Researcher: One tyrosine on a strand of our target is touched by all three heavy-chain binding loops of the starting antibody Fv. The target is T cell receptor alpha variable 14/delta variable 4.

Target sequence: MSLSSLLKVVTASLWLGPGIAQKITQTQPGMFVQEKEAVTLDCTYDTSDPSYGLFWYKQPSSGEMIFLIYQGSYDQQNATEGRYSLNFQKARKSANLVISASQLGDSAMYFCAMRE

Starting Fv: VH: QVQLVQSGGEVKKPGASVKVSCKASGYTHREQIFSWVRQAPGQGLEWMGWILSLIDFANYEQKFQGRVTMTTDTSTGTAYMELRSLTSDDTAVYYCARGRKQEGGSKFGSGLDVWGQGTTVTVSS VL: DIQLTQSPDSLAVSLGERATINCKSSQSNFNYATKRSSLAWYQQKPGQPPKLLIYWASTRQSGVPDRFSGSGSGTDFTLTISSLQAEDVAVYYCQQSYGGKLTFGGGTKVDIK

Structure prediction before any mutation:
Amino acid sequence: MSLSSLLKVVTASLWLGPGIAQKITQTQPGMFVQEKEAVTLDCTYDTSDPSYGLFWYKQPSSGEMIFLIYQGSYDQQNATEGRYSLNFQKARKSANLVISASQLGDSAMYFCAMRE
Amino acid sequence: QVQLVQSGGEVKKPGASVKVSCKASGYTHREQIFSWVRQAPGQGLEWMGWILSLIDFANYEQKFQGRVTMTTDTSTGTAYMELRSLTSDDTAVYYCARGRKQEGGSKFGSGLDVWGQGTTVTVSS
Amino acid sequence: DIQLTQSPDSLAVSLGERATINCKSSQSNFNYATKRSSLAWYQQKPGQPPKLLIYWASTRQSGVPDRFSGSGSGTDFTLTISSLQAEDVAVYYCQQSYGGKLTFGGGTKVDIK
């Protein structure tokens, strides 16, 4: 019963820039989360460009990449859409995803990505 | 304030492509989100996708993946939507629309407050 | 995928009477950070682009007459025209956003009885 109430969240680094090995770090290999609890997925990045965007996607077991949320580097407020929000800390170069009121359907691999 | 002016109507044959432009004028934020919405004769509104102007990143409705390309030219304030491999089912009025500037961190929850006049695309053999 | 179902498909209302349009979402569009629902209402007259009336379910767009009001939360939403005027004859659409995807309802045609 407790396993049916858990969701599995797996994170992976996603590189979107040409010619650069990696500018995104996601350190959480995977976790199990109890339904209805919030979950935070970490993302740090590296860039010298003042203009950029941070993206979160999910890939459920069905394989498609699903856009979740976007944060622009000049946005004055943390991005929020539905149950998703970002804890965007520009000075620390982190853009952590918070999923409120988690559901079994949130089980997926989650990708943080950056575009310059 | 902000106005969106679209390119003129077009008549196309099946299999062709169409590229519709949408020029924004007046005050704009550094980052703009343009949505493209179409309406077939006598039908409702159908969202096709949006594009972020500053980083030229687009998100498409699944139905149009592979057939649509959205771009922007920030130097002219113009958004473009290209739809390829046209069929008679693509006959519609195509609108560009802008979302409100974000409120409380949400970019998509405050609706589309500025609309272009529409571009009629007719696909007939 | 999220679906928006509007009802009725059409309605006829006498001048000065109340018109009520319902919109039901297959999934909640509630924003947990802002505590508001991502739901908008549009008016469209023949040959014209849509016009934004209501956003965040109940916030009236600037320049929209007070007779237009929106209500509801979660999955069930209502647009009310408290005293129908001749210029209110149009098709009305609800629209929501979820996960960066916009979805429109099928529309409700409002006519004078």

Modeller: That tyrosine is Y70. H: and L: mark the antibody's heavy and light chains, unprefixed residues are the target's, and numbering is sequential along each chain. Every structure and every effect on binding here comes from computation, not measurement.

Researcher: The first trial combines H:F57L and H:E103D. What happens?

Modeller: The pair is predicted to boost binding and becomes the incumbent, the best design so far. In CDR-H2, leucine keeps the phenylalanine's contact with F55 but leaves R115. In CDR-H3, the shorter acid gives up a marginal touch on Q77. Other contacts with F55 and Y74 also go, so the contacts don't explain the gain.

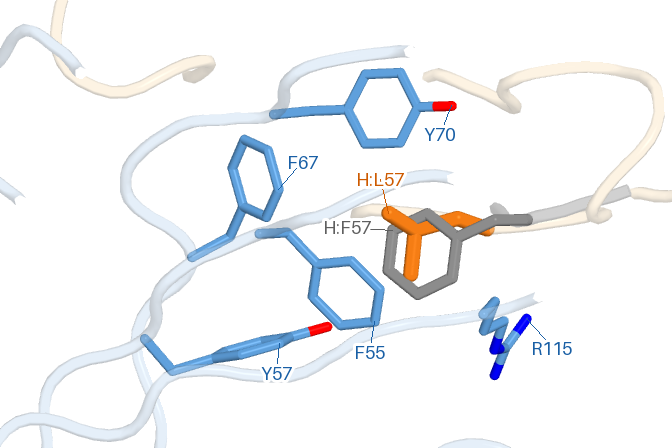
H:F57L near F55 and R115, with the old side chain gray, the new one orange and target residues blue. Only one of the repeated predictions is pictured each time, with dashes for its possible hydrogen bonds; the discussion ignores those that don't recur across predictions.

Researcher: On that incumbent, what about H:L52I, H:I55V and L:A33N?

Modeller: Together they are predicted to boost binding, and all carry forward. H:I52 still rests against Y70. H:V55 keeps Y70 and R115 and adds Y52, though its backbone hydrogen bond to R115 goes. In CDR-L1, asparagine adds a hydrogen bond to T80 that alanine's methyl cannot make. Compact hydrophobes beside rings and an amide beside a hydroxyl are plausible matches, but no replacement is isolated.

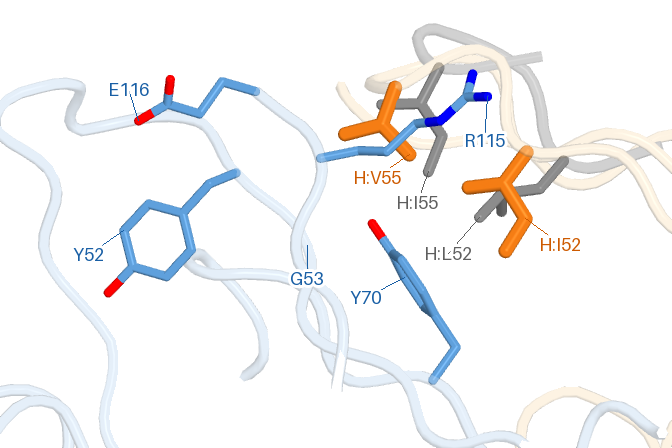
H:I55V and H:L52I beside Y52, Y70 and R115.

Researcher: And H:I52H, H:G104L and L:N33T?

Modeller: These are predicted to diminish binding sharply, so the incumbent stays. Histidine adds a hydrogen bond to Y70, the backbone of H:L104 bonds to Q77, and threonine preserves the bond to T80. The contacts leave the loss unexplained: extra hydrogen bonds need not mean a better design.

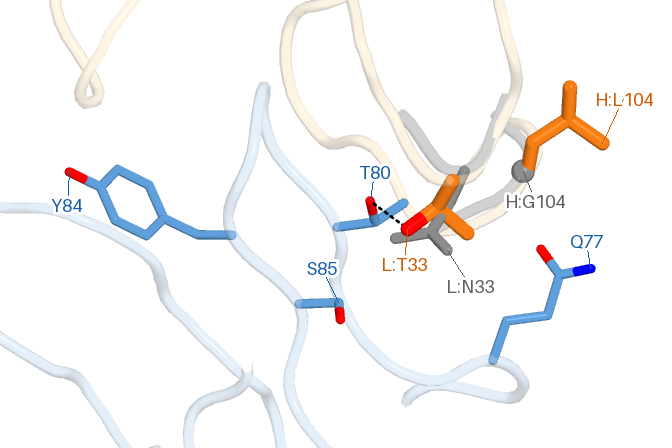
L:N33T and H:G104L with Q77, T80 and S85.

Researcher: What if H:L57F restores the phenylalanine, alongside H:F108W and L:F30L?

Modeller: Predicted binding is essentially unchanged, and none is kept. H:F57 holds F55 and trades Y70 for R115. Tryptophan retains contact with E81 and reaches F67, but loses the backbone bond to E81. L:30 stays peripheral, near G82. Gains and losses may cancel.

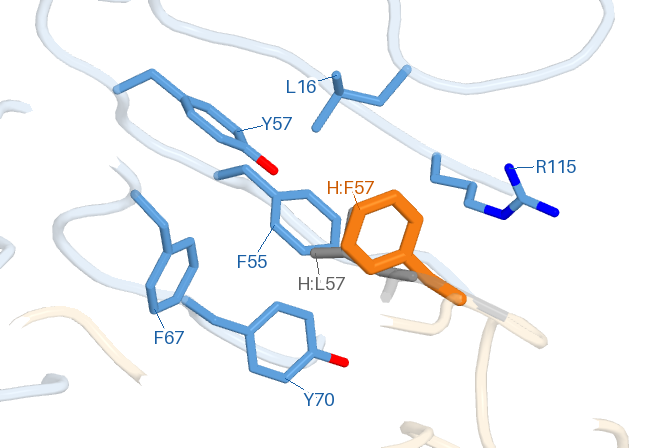
H:L57F among F55, Y70 and R115.

Researcher: How do H:L112M and L:S37D fare?

Modeller: They leave predicted binding about level, and the incumbent stands. Neither position engages the target consistently, before or after, which probably explains the indifference, although H:L57 does pick up R115.

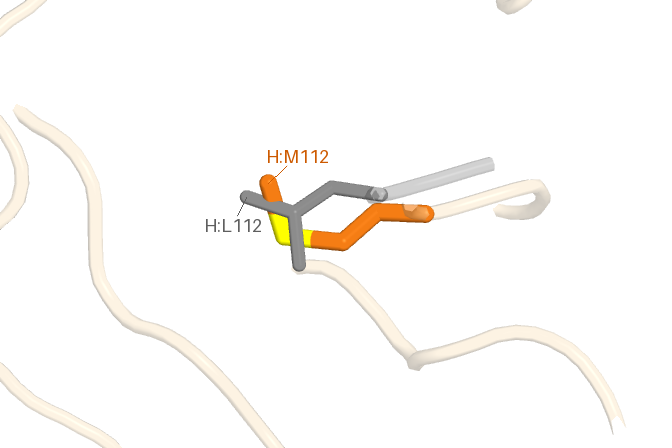
H:L112M, with no target residue close enough to draw.

Researcher: What comes of H:R30Y, H:S106P and L:N31T?

Modeller: The set is predicted to diminish binding greatly and is dropped. H:30 loses Y74. Proline lacks the hydroxyl with which H:S106 bonded to E81. Threonine makes neither of L:N31's hydrogen bonds, to the backbone and side chain of T80. H:G105 also releases Q77 and T80, suggesting that the hold on this whole target loop is disrupted.

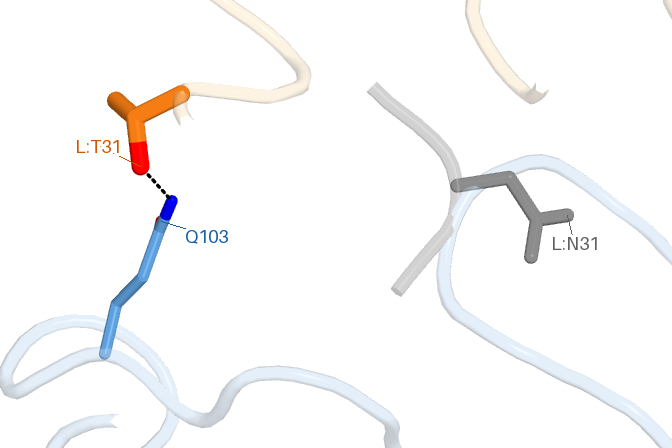
L:N31T near Q103, with the old binder laid onto the new pose.

Researcher: What do H:Q102S and H:K107R do?

Modeller: No appreciable change in binding is predicted, so neither is adopted. The shorter serine loses glutamine's contact with D75. Arginine reproduces lysine's roles: lying against Y70, forming a salt bridge with D75 and bonding to E81 through its backbone. Either long, positive side chain seems to fit.

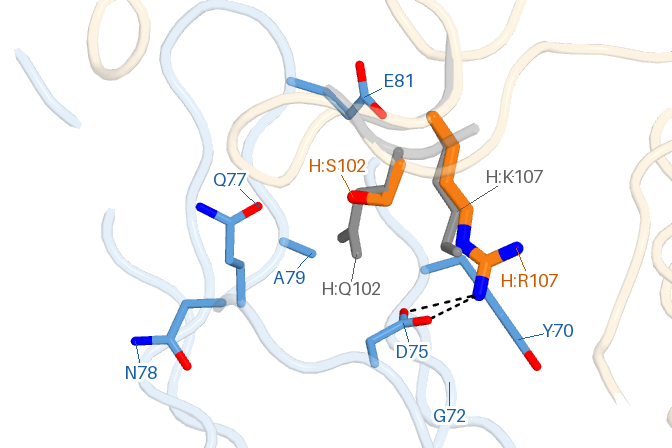
H:K107R and H:Q102S with Y70, D75 and E81.

Researcher: Suppose we put in two glycines, H:F108G and L:N31G?

Modeller: That is predicted to diminish binding steeply, and the incumbent remains. H:108 loses its packing and backbone bond with E81, while L:31 loses its bonds to T80 and merely grazes G82. A new bond from L:N33 to S85 apparently cannot compensate for stripping side chains away from this loop.

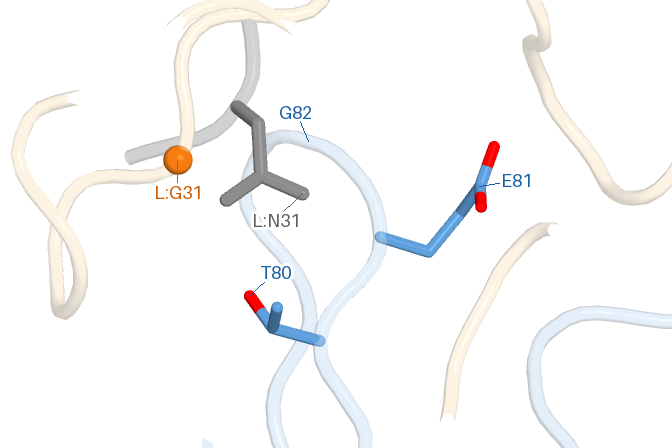
L:N31G beside T80, E81 and G82.

Researcher: What about H:E31R with L:Y32F?

Modeller: The two are predicted to diminish binding and are set aside. In CDR-H1, arginine removes a like-charge clash with D75, keeps Y70 and adds S51 and Y52. However, H:V55 loses Y52 and Y70, and H:R30 loses Y74, so it may be displacing its neighbours. L:F32 retains the tyrosine's backbone bond to G82 and its contacts with R83, S100 and A101, though a cost from the missing hydroxyl cannot be excluded.

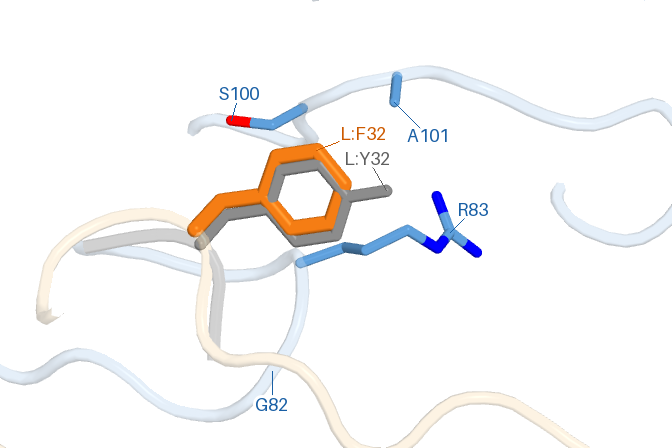
L:Y32F with G82, R83, S100 and A101.

Researcher: And two leucines, H:F108L and L:N31L?

Modeller: They are predicted to diminish binding, less severely than the glycines, and are not retained. H:L108 only brushes E81. L:L31 is close to asparagine in size but has no amide to bond with T80. Hydrophobic bulk seems a poor substitute, though the two positions' contributions cannot be separated.

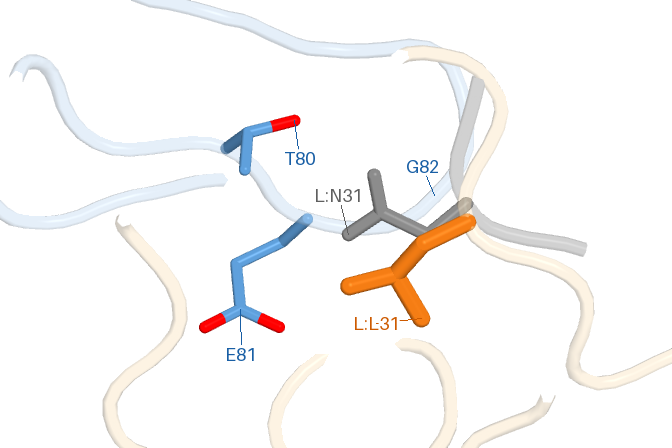
L:N31L next to T80, E81 and G82.

Researcher: Where do H:G105I, L:Y32A and L:G100S leave us?

Modeller: With the same incumbent, as they are predicted to diminish binding. Isoleucine touches Q77 but forfeits glycine's backbone bonds to Q77 and T80, perhaps because a branched residue restricts the loop's shape. Alanine loses the G82 bond and the ring's contacts with R83, S100 and A101. In CDR-L3, serine gains contact with F67, apparently too little to offset this.

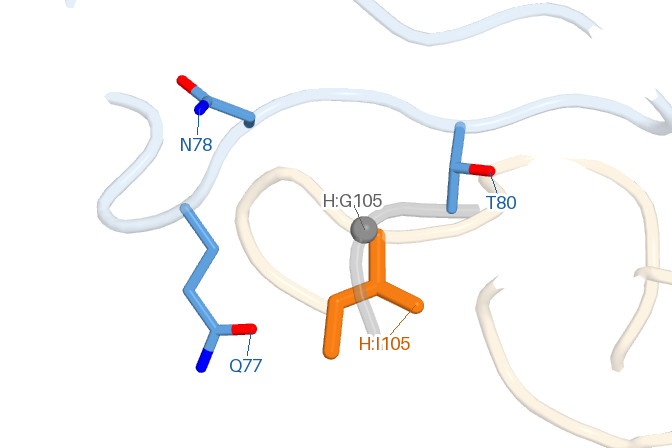
H:G105I beside Q77, N78 and T80.

Researcher: How about H:V55T, H:G105R and L:Y32F?

Modeller: This combination is predicted to diminish binding and is discarded. Threonine swaps valine's nonpolar contacts with Y52 and Y70 for hydrogen bonds to Y70 and, through its backbone, R115. H:R105 lies against Q77 and T80, keeping the backbone bond to T80 but losing that to Q77. L:F32 again preserves its contacts. Either the lost packing or the lost bond could matter.

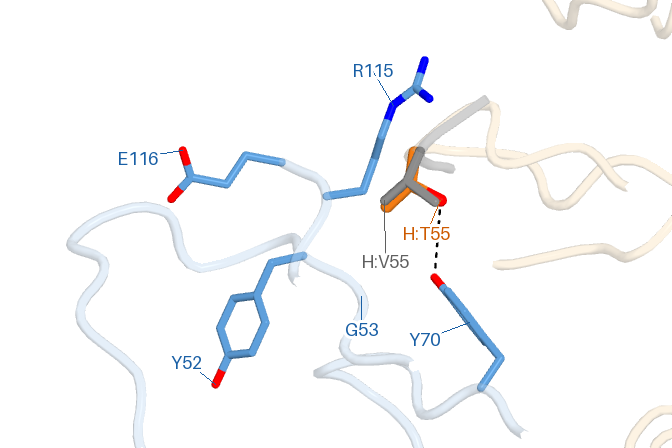
H:V55T among Y52, Y70 and R115.

Researcher: What follows from H:L57I and H:G105S?

Modeller: They are predicted to diminish binding, so the incumbent holds. Isoleucine keeps F55 and exchanges Y70 for R115. Even a small serine at H:105 loses the backbone bond to Q77, and neighbouring H:S106 lets go of E81. Every replacement of this glycine loses that Q77 bond, suggesting the loop needs its conformational freedom, though each comes with other changes.

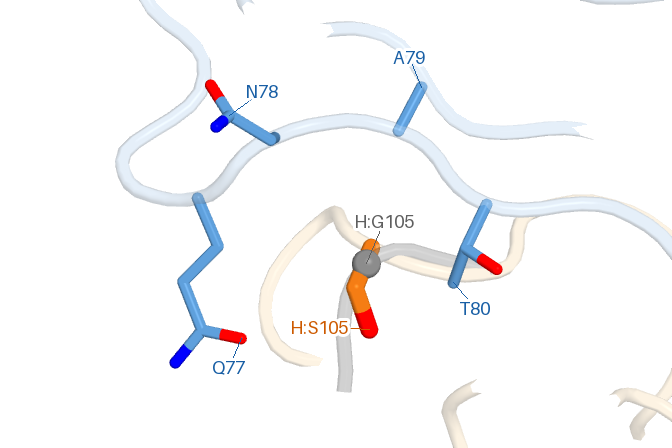
H:G105S with Q77, A79 and T80.

Researcher: And H:E31D with L:G99D?

Modeller: These are predicted to boost binding, and both enter the incumbent. H:D31 keeps the hydrogen bond and packing with Y70, and still sits near the like charge of D75. L:D99 reaches I66, where glycine only skimmed F67. Meanwhile H:I52 and H:V55 gain F55 and H:L57 gains R115, while the latter two leave Y70. This resettling of CDR-H2 may help, but neither aspartate can be credited alone.

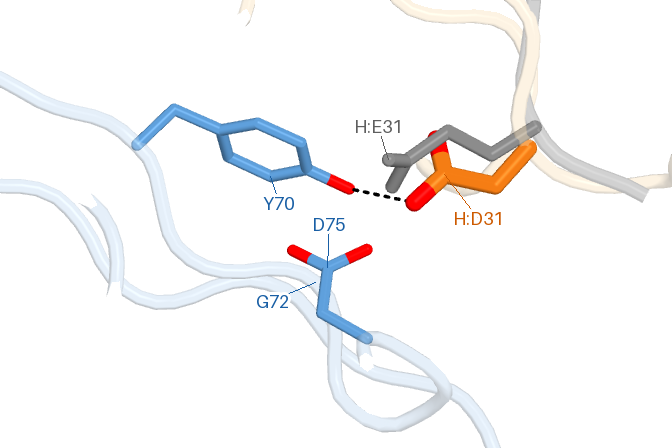
H:E31D with Y70, G72 and D75.

Researcher: Which design is best overall?

Modeller: That one, which is predicted to bind far better than the start, with a confidently modelled interface. It carries H:E31D, H:L52I, H:I55V, H:F57L, H:E103D, L:A33N and L:G99D.

Final Fv: VH: QVQLVQSGGEVKKPGASVKVSCKASGYTHRDQIFSWVRQAPGQGLEWMGWIISLVDLANYEQKFQGRVTMTTDTSTGTAYMELRSLTSDDTAVYYCARGRKQDGGSKFGSGLDVWGQGTTVTVSS VL: DIQLTQSPDSLAVSLGERATINCKSSQSNFNYNTKRSSLAWYQQKPGQPPKLLIYWASTRQSGVPDRFSGSGSGTDFTLTISSLQAEDVAVYYCQQSYDGKLTFGGGTKVDIK

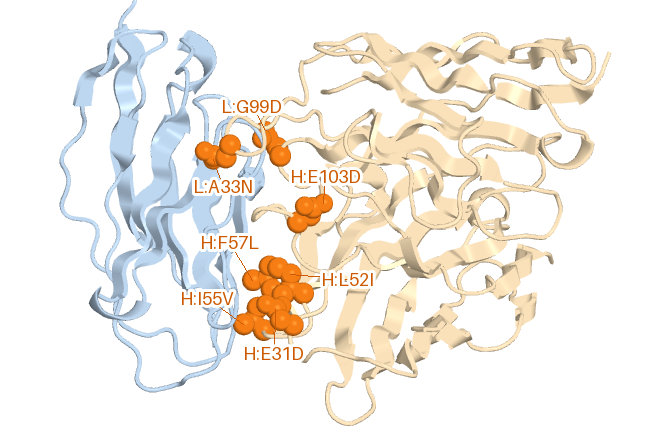
The final complex, with the target pale blue, the binder pale orange and side chains that differ from the start as orange spheres.

Researcher: So what does this target want from a binder?

Modeller: The predictions favor aliphatic side chains at H:52, H:55 and H:57 against the patch of Y52, F55, Y70 and R115, although phenylalanine also seems tolerated at H:57. Around Y70 and D75, they favor a short acid at H:31 and lysine or arginine at H:107.

The stretch from Q77 to R83 appears to want precise hydrogen bonding with aromatic support: glycine at H:105, serine at H:106, asparagines at L:31 and L:33, an aromatic ring at H:108 and tyrosine at L:32. Aspartate at L:99 extends the interface to I66.

Since replacements always come in groups, these preferences are inferences. The predictions argue against adding a side chain at H:105, losing the amide at L:31, shrinking the rings at H:108 or L:32, or making the CDR-H2 hydrophobes polar just to gain a hydrogen bond.